# Nanobody substitutions against a tetratricopeptide repeat protein

Target, a bacterial tetratricopeptide repeat protein or one domain of it: MPSSDLTARMYFDQGQTAFTRGDYSGAEEYFKKAVEKDPQYHEAHRFLAESFEKQGFAHRARNAWERLHRITRDTAEQAEIKKRIDAL

Starting nanobody, numbered sequentially rather than by an antibody scheme: DVQLVESGGGLVQAGGSLGLSCAASGTSRIIGSMGWYRQAPGKQREMVATSFESGSALYADSAKGRFTISRDNAKNTVYLQMNSLKPEDTAVYYCNYHIMPSINHLEEYWGQGTQVTVSS

Predicted starting complex, target first:
């Protein structure tokens, strides 16, 4: 679930810090860097999608959730993501 | 310029404990990670523990349960508490910082190292 790439982890950590303080635009930038570094980084994709939702960017949020859905193999998680996509 | 200074190394009996510290000077920039690596004679340098800005941490399997990393962001200082030390922990321990001047740029800094020797 966490990335094994230290640089991706650093970007993710910075994104979470921004997200927690309500800086969703800044969080989005960091999470984008995390997923660029590790395209399989599930948590980073999830928080990127949530960052878009918090900003009211429904189309971008849907696209980010769809990317996460494509790399997700766990059935329960896939269903959860589908539900998030359908609600947008 | 960024300078890292390690301290706390030394000679200790197996089963004992040591605390390492490493302070960074010359920066007010975001420090993305503060961590410890070690290199034993004839071996490659390996990560021991890394602390991220949020306070979350990553440990090598060999360190889990025995070593604890912590950081004081106000002092730009990282600490490594090493308990239940074994002869195989004998190595030069290096602190390592990653600094992010911008989102697209990472700078890496290393200390000079501090020797830890664990006698049987």
């Amino acid at each position: 679930m966490p990335s094994s790439d230290l640089t991706a982890r650093m970007y993710f950590d910075q994104g979470q810090t921004a997200f927690t303080r309500g800086d969703y635009s800044g969080a989005e930038e960091y999470f984008k860097k995390a997923v660029e570094k590790d395209p399989q980084y599930h948590e980073a994709h999830r928080f990127l999608a949530e960052s878009f939702e918090k900003q009211g960017f429904a189309h971008r949020a849907r696209n980010a959730w769809e990317r996460l859905h494509r790399i997700t193999r766990d059935t329960a998680e896939q269903a959860e993501i589908k539900k998030r996509i359908d609600a947008l | 310029d960024v300078q890292l200074v390690e301290s706390g190394g030394g000679l200790v009996q197996a089963g004992g404990s040591l605390g390492l510290s490493c302070a960074a000077s010359g920066t007010s920039r975001i420090i993305g990670s503060m961590g410890w690596y070690r290199q034993a004679p004839g071996k490659q340098r390996e990560m021991v523990a890394t602390s991220f800005e949020s306070g979350s941490a990553l440990y090598a399997d060999s360190a889990k349960g025995r070593f604890t990393i912590s950081r004081d962001n106000a002092k730009n200082t990282v600490y490594l508490q090493m308990n239940s030390l074994k002869p195989e922990d004998t190595a030069v321990y290096y602190c390592n910082y990653h600094i992010m001047p911008s989102i697209n740029h990472l700078e890496e800094y290393w200390g000079q190292g501090t020797q830890v020797t664990v006698s049987s």

All structures and binding changes here come from a model's prediction of each variant's interface, not from measurement.

## Trial 1

Q: The binder's Phe52 (CDR2) packs against target Arg9, Met10 and Asp13, and Ser54 (CDR2) hydrogen-bonds to Asp13. Its Ile103 (CDR3) bonds through the backbone to target Tyr11 and rests on Glu29, Tyr30 and Lys33. After F52Y, S54T and I103L, does predicted binding go down?

A: Yes, sharply. The model cannot place this variant reliably, so no contacts are available to single out a cause. The starting design remains the parent sequence, the best so far and the basis for the next trial.

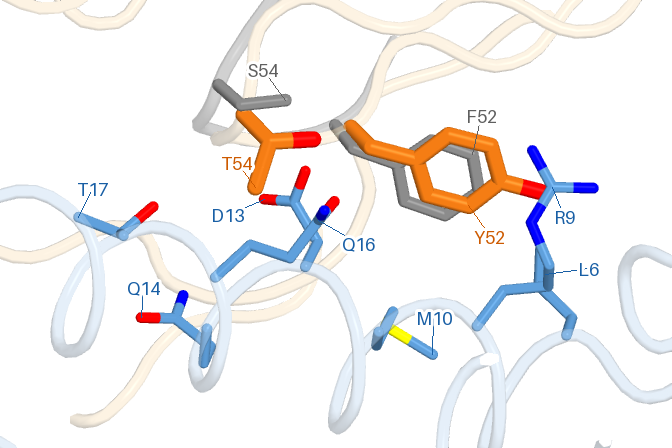
F52Y and S54T overlaid on the parent's pose near target Arg9, Met10 and Asp13, with old side chains gray, new ones orange and target residues blue. Only one of the repeated predictions is pictured each time, with dashes for its possible hydrogen bonds; some don't hold up in repeat predictions, and the text doesn't count them.

## Trial 2

Q: The binder's Gly32 (CDR1) only grazes target Met10 and Gln14. Where does G32I stand relative to the parent sequence in predicted binding?

A: Ahead of it. Ile32 packs against both residues, probably filling space that glycine leaves empty. Elsewhere, binder Thr50 gains contact with target Leu6, while binder Met100 loses target Gln14. G32I is carried forward.

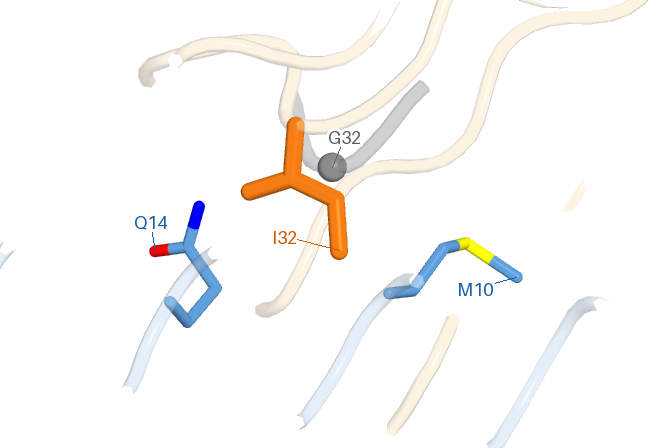
G32I beside target Met10 and Gln14.

## Trial 3

Q: The binder's Ser54 holds target Asp13 through backbone and side-chain hydrogen bonds. Is S54N positive, negative or neutral for predicted affinity?

A: Strongly negative, most likely. No dependable pose emerges, which leaves it unclear why this modest polar change costs so much. Ser54 stays.

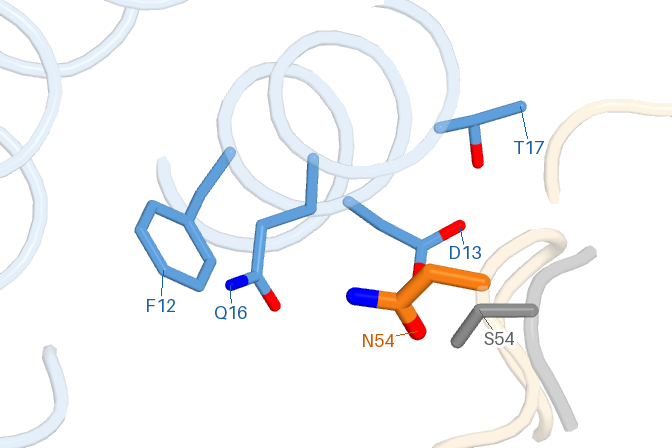
S54N overlaid on the parent's pose near target Asp13, Gln16 and Thr17.

## Trial 4

Q: The binder's Ile103 lies against target Glu29, Tyr30 and Lys33, with its backbone bonded to Tyr11. Is I103V a good or a bad idea for binding?

A: A bad idea, as predicted binding drops. Val103 keeps the backbone bond and the packing on Glu29 and Tyr30 but loses Lys33, although binder Met100 regains target Gln14. One carbon shorter, valine seems unable to cover the whole patch. Ile103 stays.

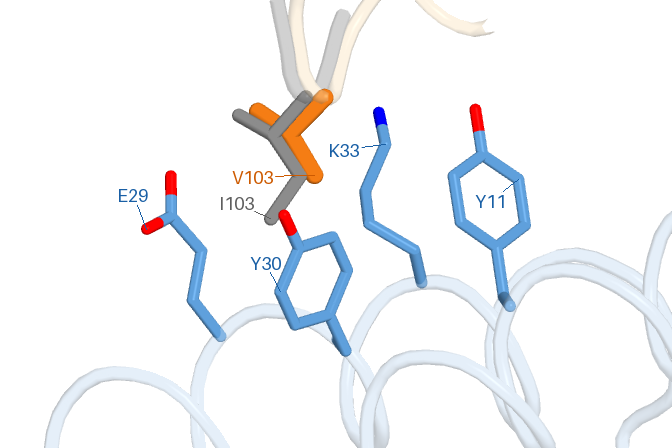
I103V among target Tyr11, Glu29, Tyr30 and Lys33.

## Trial 5

Q: The binder's Ser54 hydrogen-bonds to target Asp13, and its Asn104 (CDR3) to target Lys33. Do S54R and N104D together favor binding or disfavor it?

A: They favor it in the prediction. Arg54 keeps the backbone bond to Asp13, packs on Asp13 and Gln16, and hydrogen-bonds to target Thr17. Asp104 forms a salt bridge with Lys33, and the backbone of binder Ala57 gains a bond to target Arg9. Pairing opposite charges plausibly helps, but this trial cannot divide the credit. Both substitutions are kept.

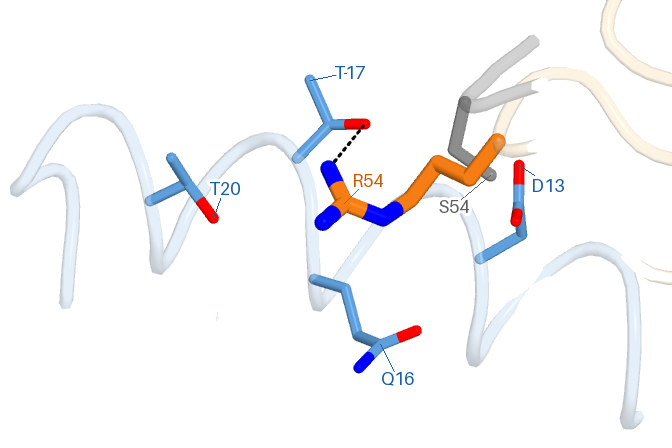
S54R near target Asp13, Gln16, Thr17 and Thr20.

## Trial 6

Q: The binder's Ser33 (CDR1) sits against target Met10. After S33A, does predicted binding go down?

A: No, it goes up. Ala33 touches the same methionine, so the contacts alone do not explain the gain. A small nonpolar group probably suits this hydrophobic neighbor better than a hydroxyl does. S33A joins the parent sequence.

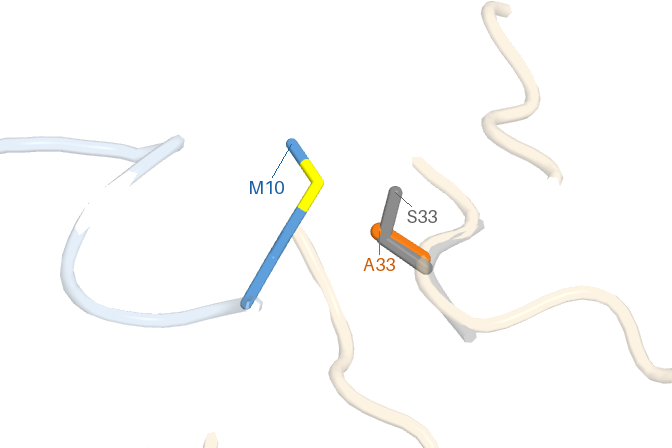
S33A next to target Met10.

## Trial 7

Q: The binder's Phe52 now packs against target Leu6, Arg9, Met10 and Asp13. Where does F52W stand relative to the parent sequence in predicted binding?

A: Far behind. The model finds no convincing arrangement for the complex. The site may fit phenylalanine too closely to accept a double ring, though there are no contacts to confirm this. Phe52 stays.

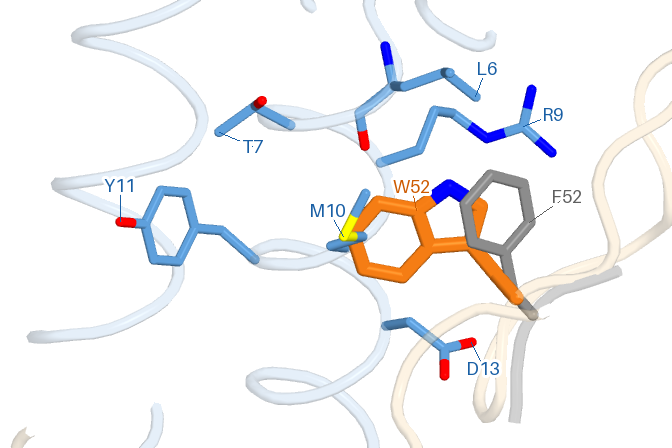
F52W overlaid on the parent's pose near target Leu6, Arg9, Met10 and Asp13.

## Trial 8

Q: In the binder's CDR3, Asp104 forms a salt bridge with target Lys33, and Leu106 rests on target Met10. Are D104E and L106Y together positive, negative or neutral for predicted affinity?

A: Negative, most likely. Glu104 keeps the salt bridge and Tyr106 still meets Met10, so the contacts do not account for the drop. Either longer side chain might fit less comfortably. Neither is kept.

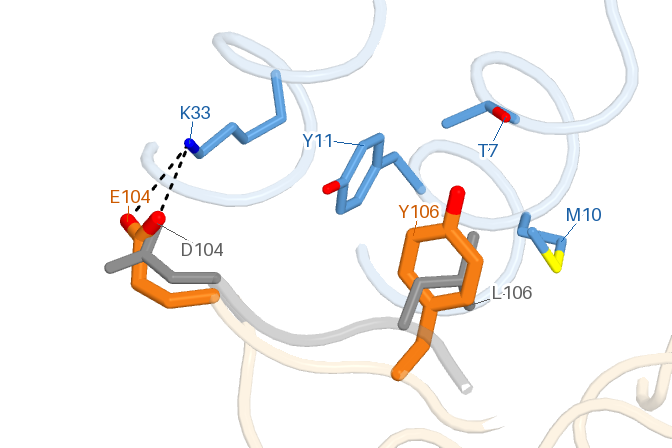
L106Y and D104E with target Thr7, Met10, Tyr11 and Lys33.

## Trial 9

Q: The binder's Glu53 (CDR2) hydrogen-bonds to target Gln14 and, through its backbone, to Asp13, whose negative charge lies near its own. Binder Leu58 (CDR2) just brushes target Ser4, Leu6 and Arg9, while Leu106 rests on target Met10. Is combining E53Q, L58M and L106I a good or a bad idea?

A: A good idea, as predicted affinity rises. Gln53 keeps both bonds without the like charge, Met58 settles against Ser4 and Arg9, and Ile106 touches target Tyr11 as well as Met10. Reduced repulsion and fuller packing could each contribute. All three are carried forward.

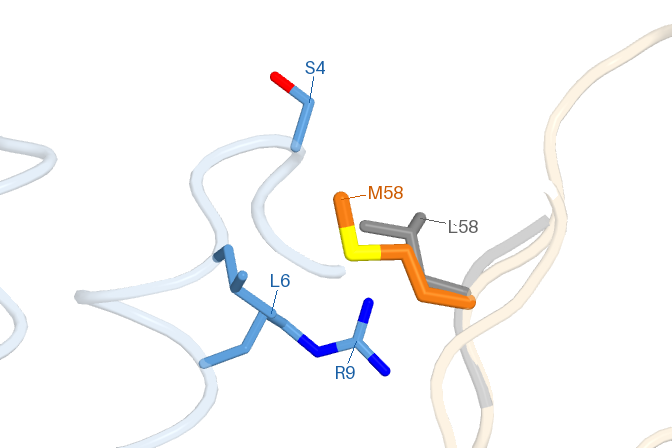
L58M near target Ser4, Leu6 and Arg9.

## Trial 10

Q: The binder's Ile99 (CDR3) has no lasting contact with the target. Does I99V favor binding or disfavor it?

A: Neither, according to the prediction. Val99 also stays clear of the target, which probably explains the tolerance. Binder Met100 gains contact with target Tyr30, to no evident benefit. The parent sequence keeps Ile99.

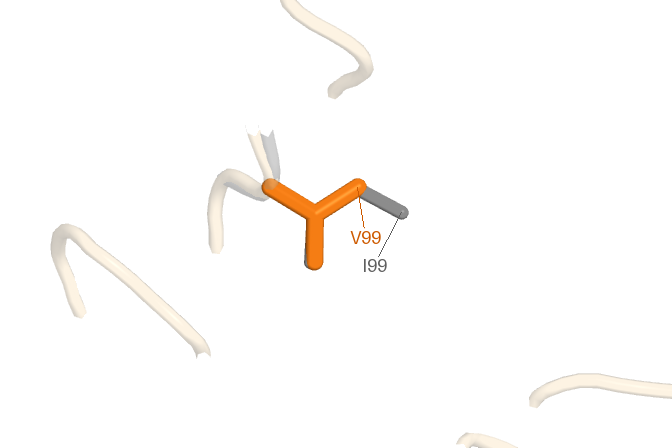
I99V, with no target residue close enough to be drawn.

## Trial 11

Q: The binder's Ile32 packs against target Met10 and Gln14. After I32G, does predicted binding go down?

A: Yes, it does. Gly32 hardly reaches Met10, and binder Thr50, Phe52 and Arg54 lose their contacts with target Leu6, Asp13 and Thr17, respectively. Binder Ala33 and His98 pick up Leu6, and Ser56 bonds to target Arg9, but these gains do not compensate. As in trial 2, isoleucine's bulk appears to help seat the interface, and Ile32 stays.

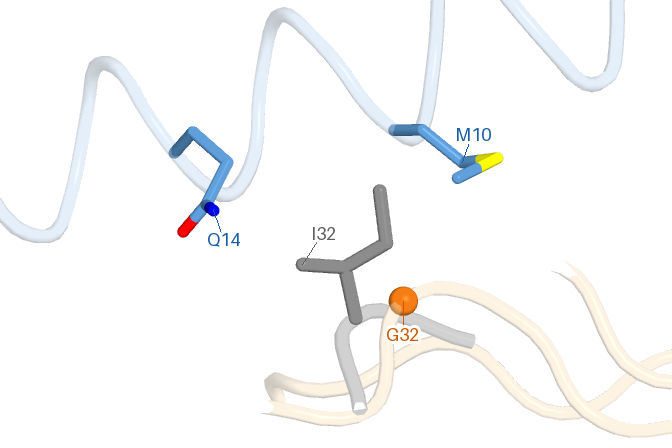
I32G beside target Met10 and Gln14.

## Trial 12

Q: The backbone of the binder's Ala57 (CDR2) hydrogen-bonds to target Arg9. Where does A57P stand relative to the parent sequence in predicted binding?

A: Behind it. Pro57 makes no steady contact, and the backbone of binder Ser56 bonds to Arg9 instead. Binder Phe52 loses target Asp13, and Gln53 loses its bond to target Gln14. Proline restricts the backbone and lacks an amide hydrogen, so it may distort this stretch of CDR2. Ala57 stays.

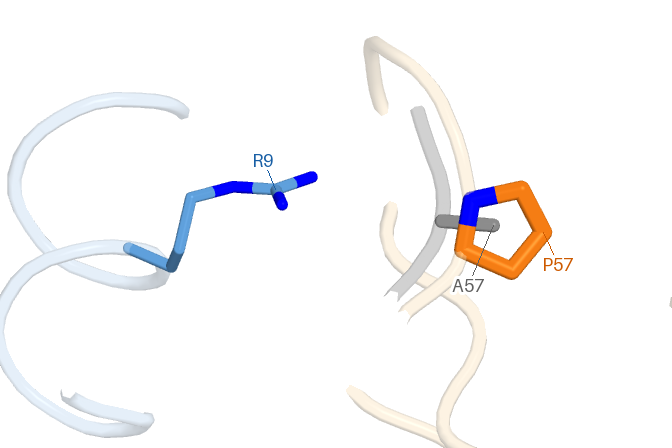
A57P near target Arg9.

## Trial 13

Q: The binder's Ala33 lies against target Met10. Is A33W positive, negative or neutral for predicted affinity?

A: Strongly negative, most likely. Trp33 still touches Met10 and adds a hydrogen bond to target Asp13. However, binder Ile32 loses Met10, and binder Gln53 and Ala57 lose their bonds to target Gln14 and Arg9. The large ring probably pushes its neighbors out of place, costing more than one new bond repays. Ala33 stays.

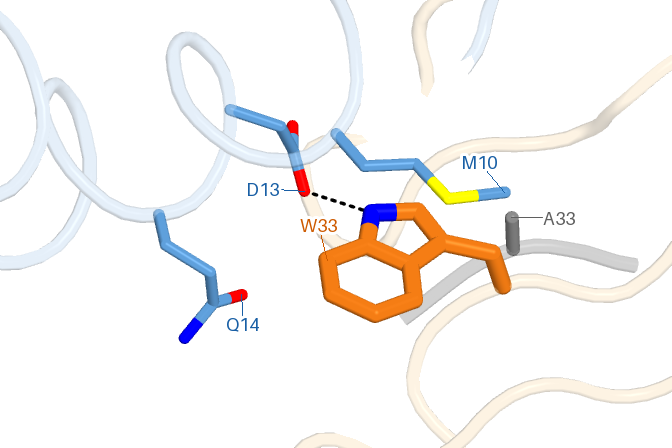
A33W among target Met10, Asp13 and Gln14.

## Trial 14

Q: The binder's Phe52 covers target Leu6, Arg9, Met10 and Asp13. Its Ile103 packs on target Glu29, Tyr30 and Lys33 and bonds through the backbone to Tyr11. Is pairing F52I with I103L a good or a bad idea?

A: A bad idea, as predicted binding drops steeply. Ile52 loses Met10, while Leu103 keeps its packing but loses the Tyr11 bond. Binder Gln53 loses its bonds to target Asp13 and Gln14, and Ala57 its bond to Arg9. New contacts from binder Ser56 to Arg9 and Met100 to Met10 do not make up for this. Side-chain shape seems to matter beyond hydrophobicity, though the blame cannot be apportioned. Neither substitution is kept.

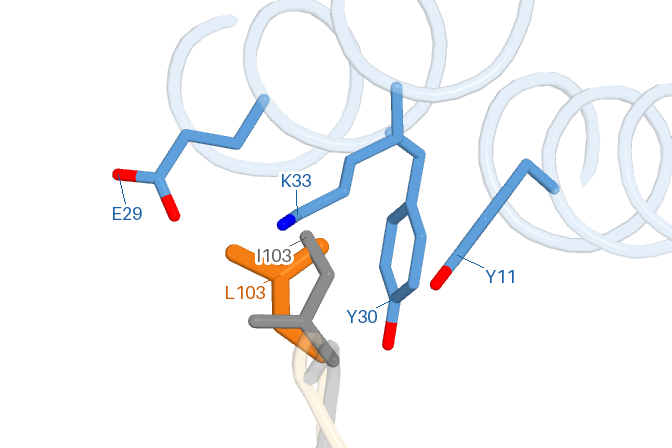
I103L among target Tyr11, Glu29, Tyr30 and Lys33.

## Trial 15

Q: The binder's Glu108 (CDR3) makes no persistent contact with the target. Does E108Q favor binding or disfavor it?

A: Neither, it seems, as predicted binding holds steady. Gln108 does not engage the target either, so the charge here probably matters little to the interface. Glu108 stays.

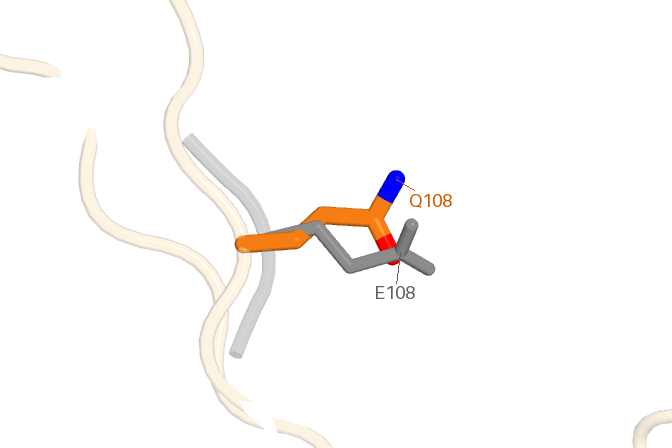
E108Q, with no target residue near enough to be shown.

## Trial 16

Q: The binder's Met100 (CDR3) packs against target Tyr11 and Gln14. After M100R, does predicted binding go down?

A: Yes, by a wide margin. Arg100 leaves both partners and instead packs on and hydrogen-bonds to target Tyr30. The original spot probably suits a flexible nonpolar side chain better than a charged one. Met100 stays.

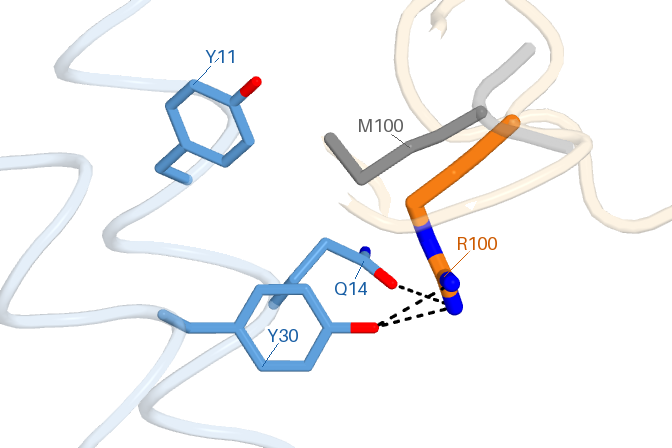
M100R near target Tyr11, Gln14 and Tyr30.

## Trial 17

Q: The binder's Arg54 lies along target Asp13, Gln16 and Thr17, with its backbone bonded to Asp13. Where does R54G stand relative to the parent sequence in predicted binding?

A: About level with it. Gly54 retains only the backbone bond, so arginine's side-chain contacts appear dispensable. This hints that N104D supplies the gain in trial 5, although that substitution is never tested alone. Arg54 stays.

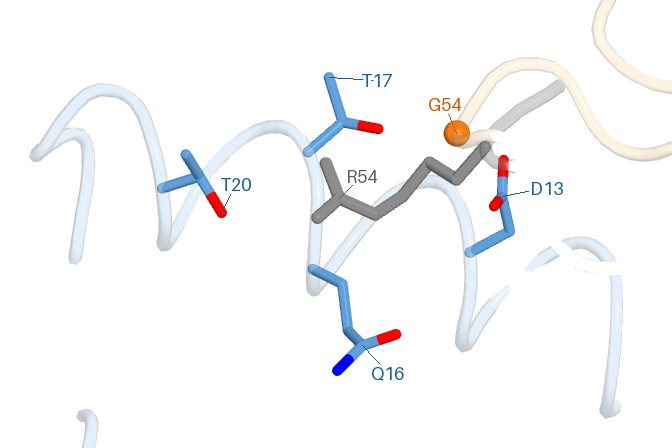
R54G near target Asp13, Gln16, Thr17 and Thr20.

## Trial 18

Q: The binder's Arg54 again starts with a backbone bond to target Asp13 and packing on Asp13, Gln16 and Thr17. Is R54T positive, negative or neutral for predicted affinity?

A: Neutral, most likely. Thr54 keeps the backbone bond, packs on Asp13 and adds a side-chain hydrogen bond to it. Its tolerance here points toward F52Y or I103L as the problem in trial 1, though the surrounding sequence differs. Arg54 stays.

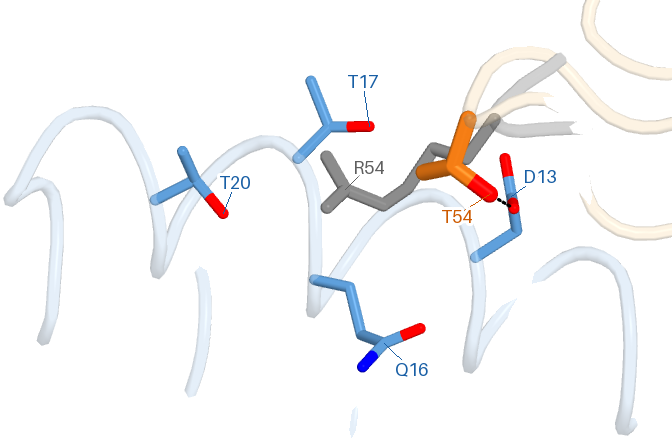
R54T near target Asp13, Gln16, Thr17 and Thr20.

## What this target wants from a binder

The best design comes from trial 9 and carries G32I, S33A, E53Q, S54R, L58M, N104D and L106I. It has a confidently modeled interface and is predicted to bind far better than the starting nanobody.

Final sequence: DVQLVESGGGLVQAGGSLGLSCAASGTSRIIIAMGWYRQAPGKQREMVATSFQRGSAMYADSAKGRFTISRDNAKNTVYLQMNSLKPEDTAVYYCNYHIMPSIDHIEEYWGQGTQVTVSS

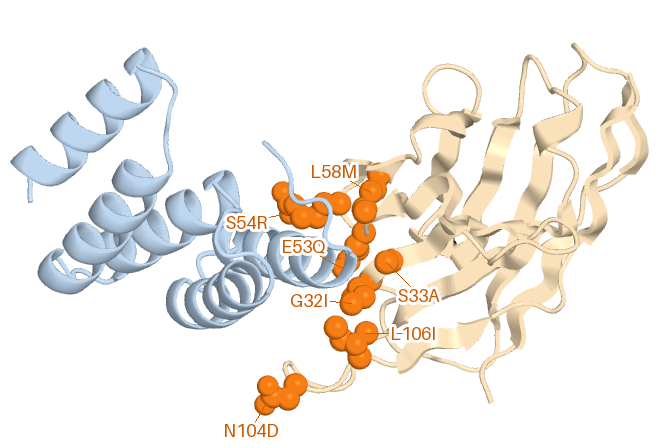
The whole final complex, with the target pale blue, the binder pale orange and side chains that differ from the start as orange spheres.

The predictions favor close, mostly nonpolar packing around the target's helical Met10, which binder Ile32, Ala33, Phe52, His98 and Ile106 all touch. Position 32 does better with isoleucine's bulk than with glycine, whereas position 33 prefers something small and nonpolar. Every variant that replaces Phe52 fares far worse, though only tryptophan is tested alone.

In the binder's CDR2, the favored arrangement has backbone bonds from positions 53 and 54 to target Asp13 and from Ala57 to target Arg9. Neutral Gln53 and flexible Met58 accompany a predicted gain, as does Ile106 in CDR3, but only as a group. Position 54 accepts arginine, glycine or threonine about equally, yet asparagine fares badly in an earlier parent sequence, for no clear reason.

In the binder's CDR3, the predictions favor Met100 against target Tyr11 and Gln14, Ile103 across target Glu29, Tyr30 and Lys33, and probably Asp104 paired with Lys33. Conservative changes at binder positions 99 and 108, which lack steady contacts, make little difference.

They disfavor tryptophan at binder position 33 or 52, proline at 57, arginine at 100, valine at 103, and Glu104 combined with Tyr106. A new hydrogen bond is not expected to pay off when it comes at the cost of established packing.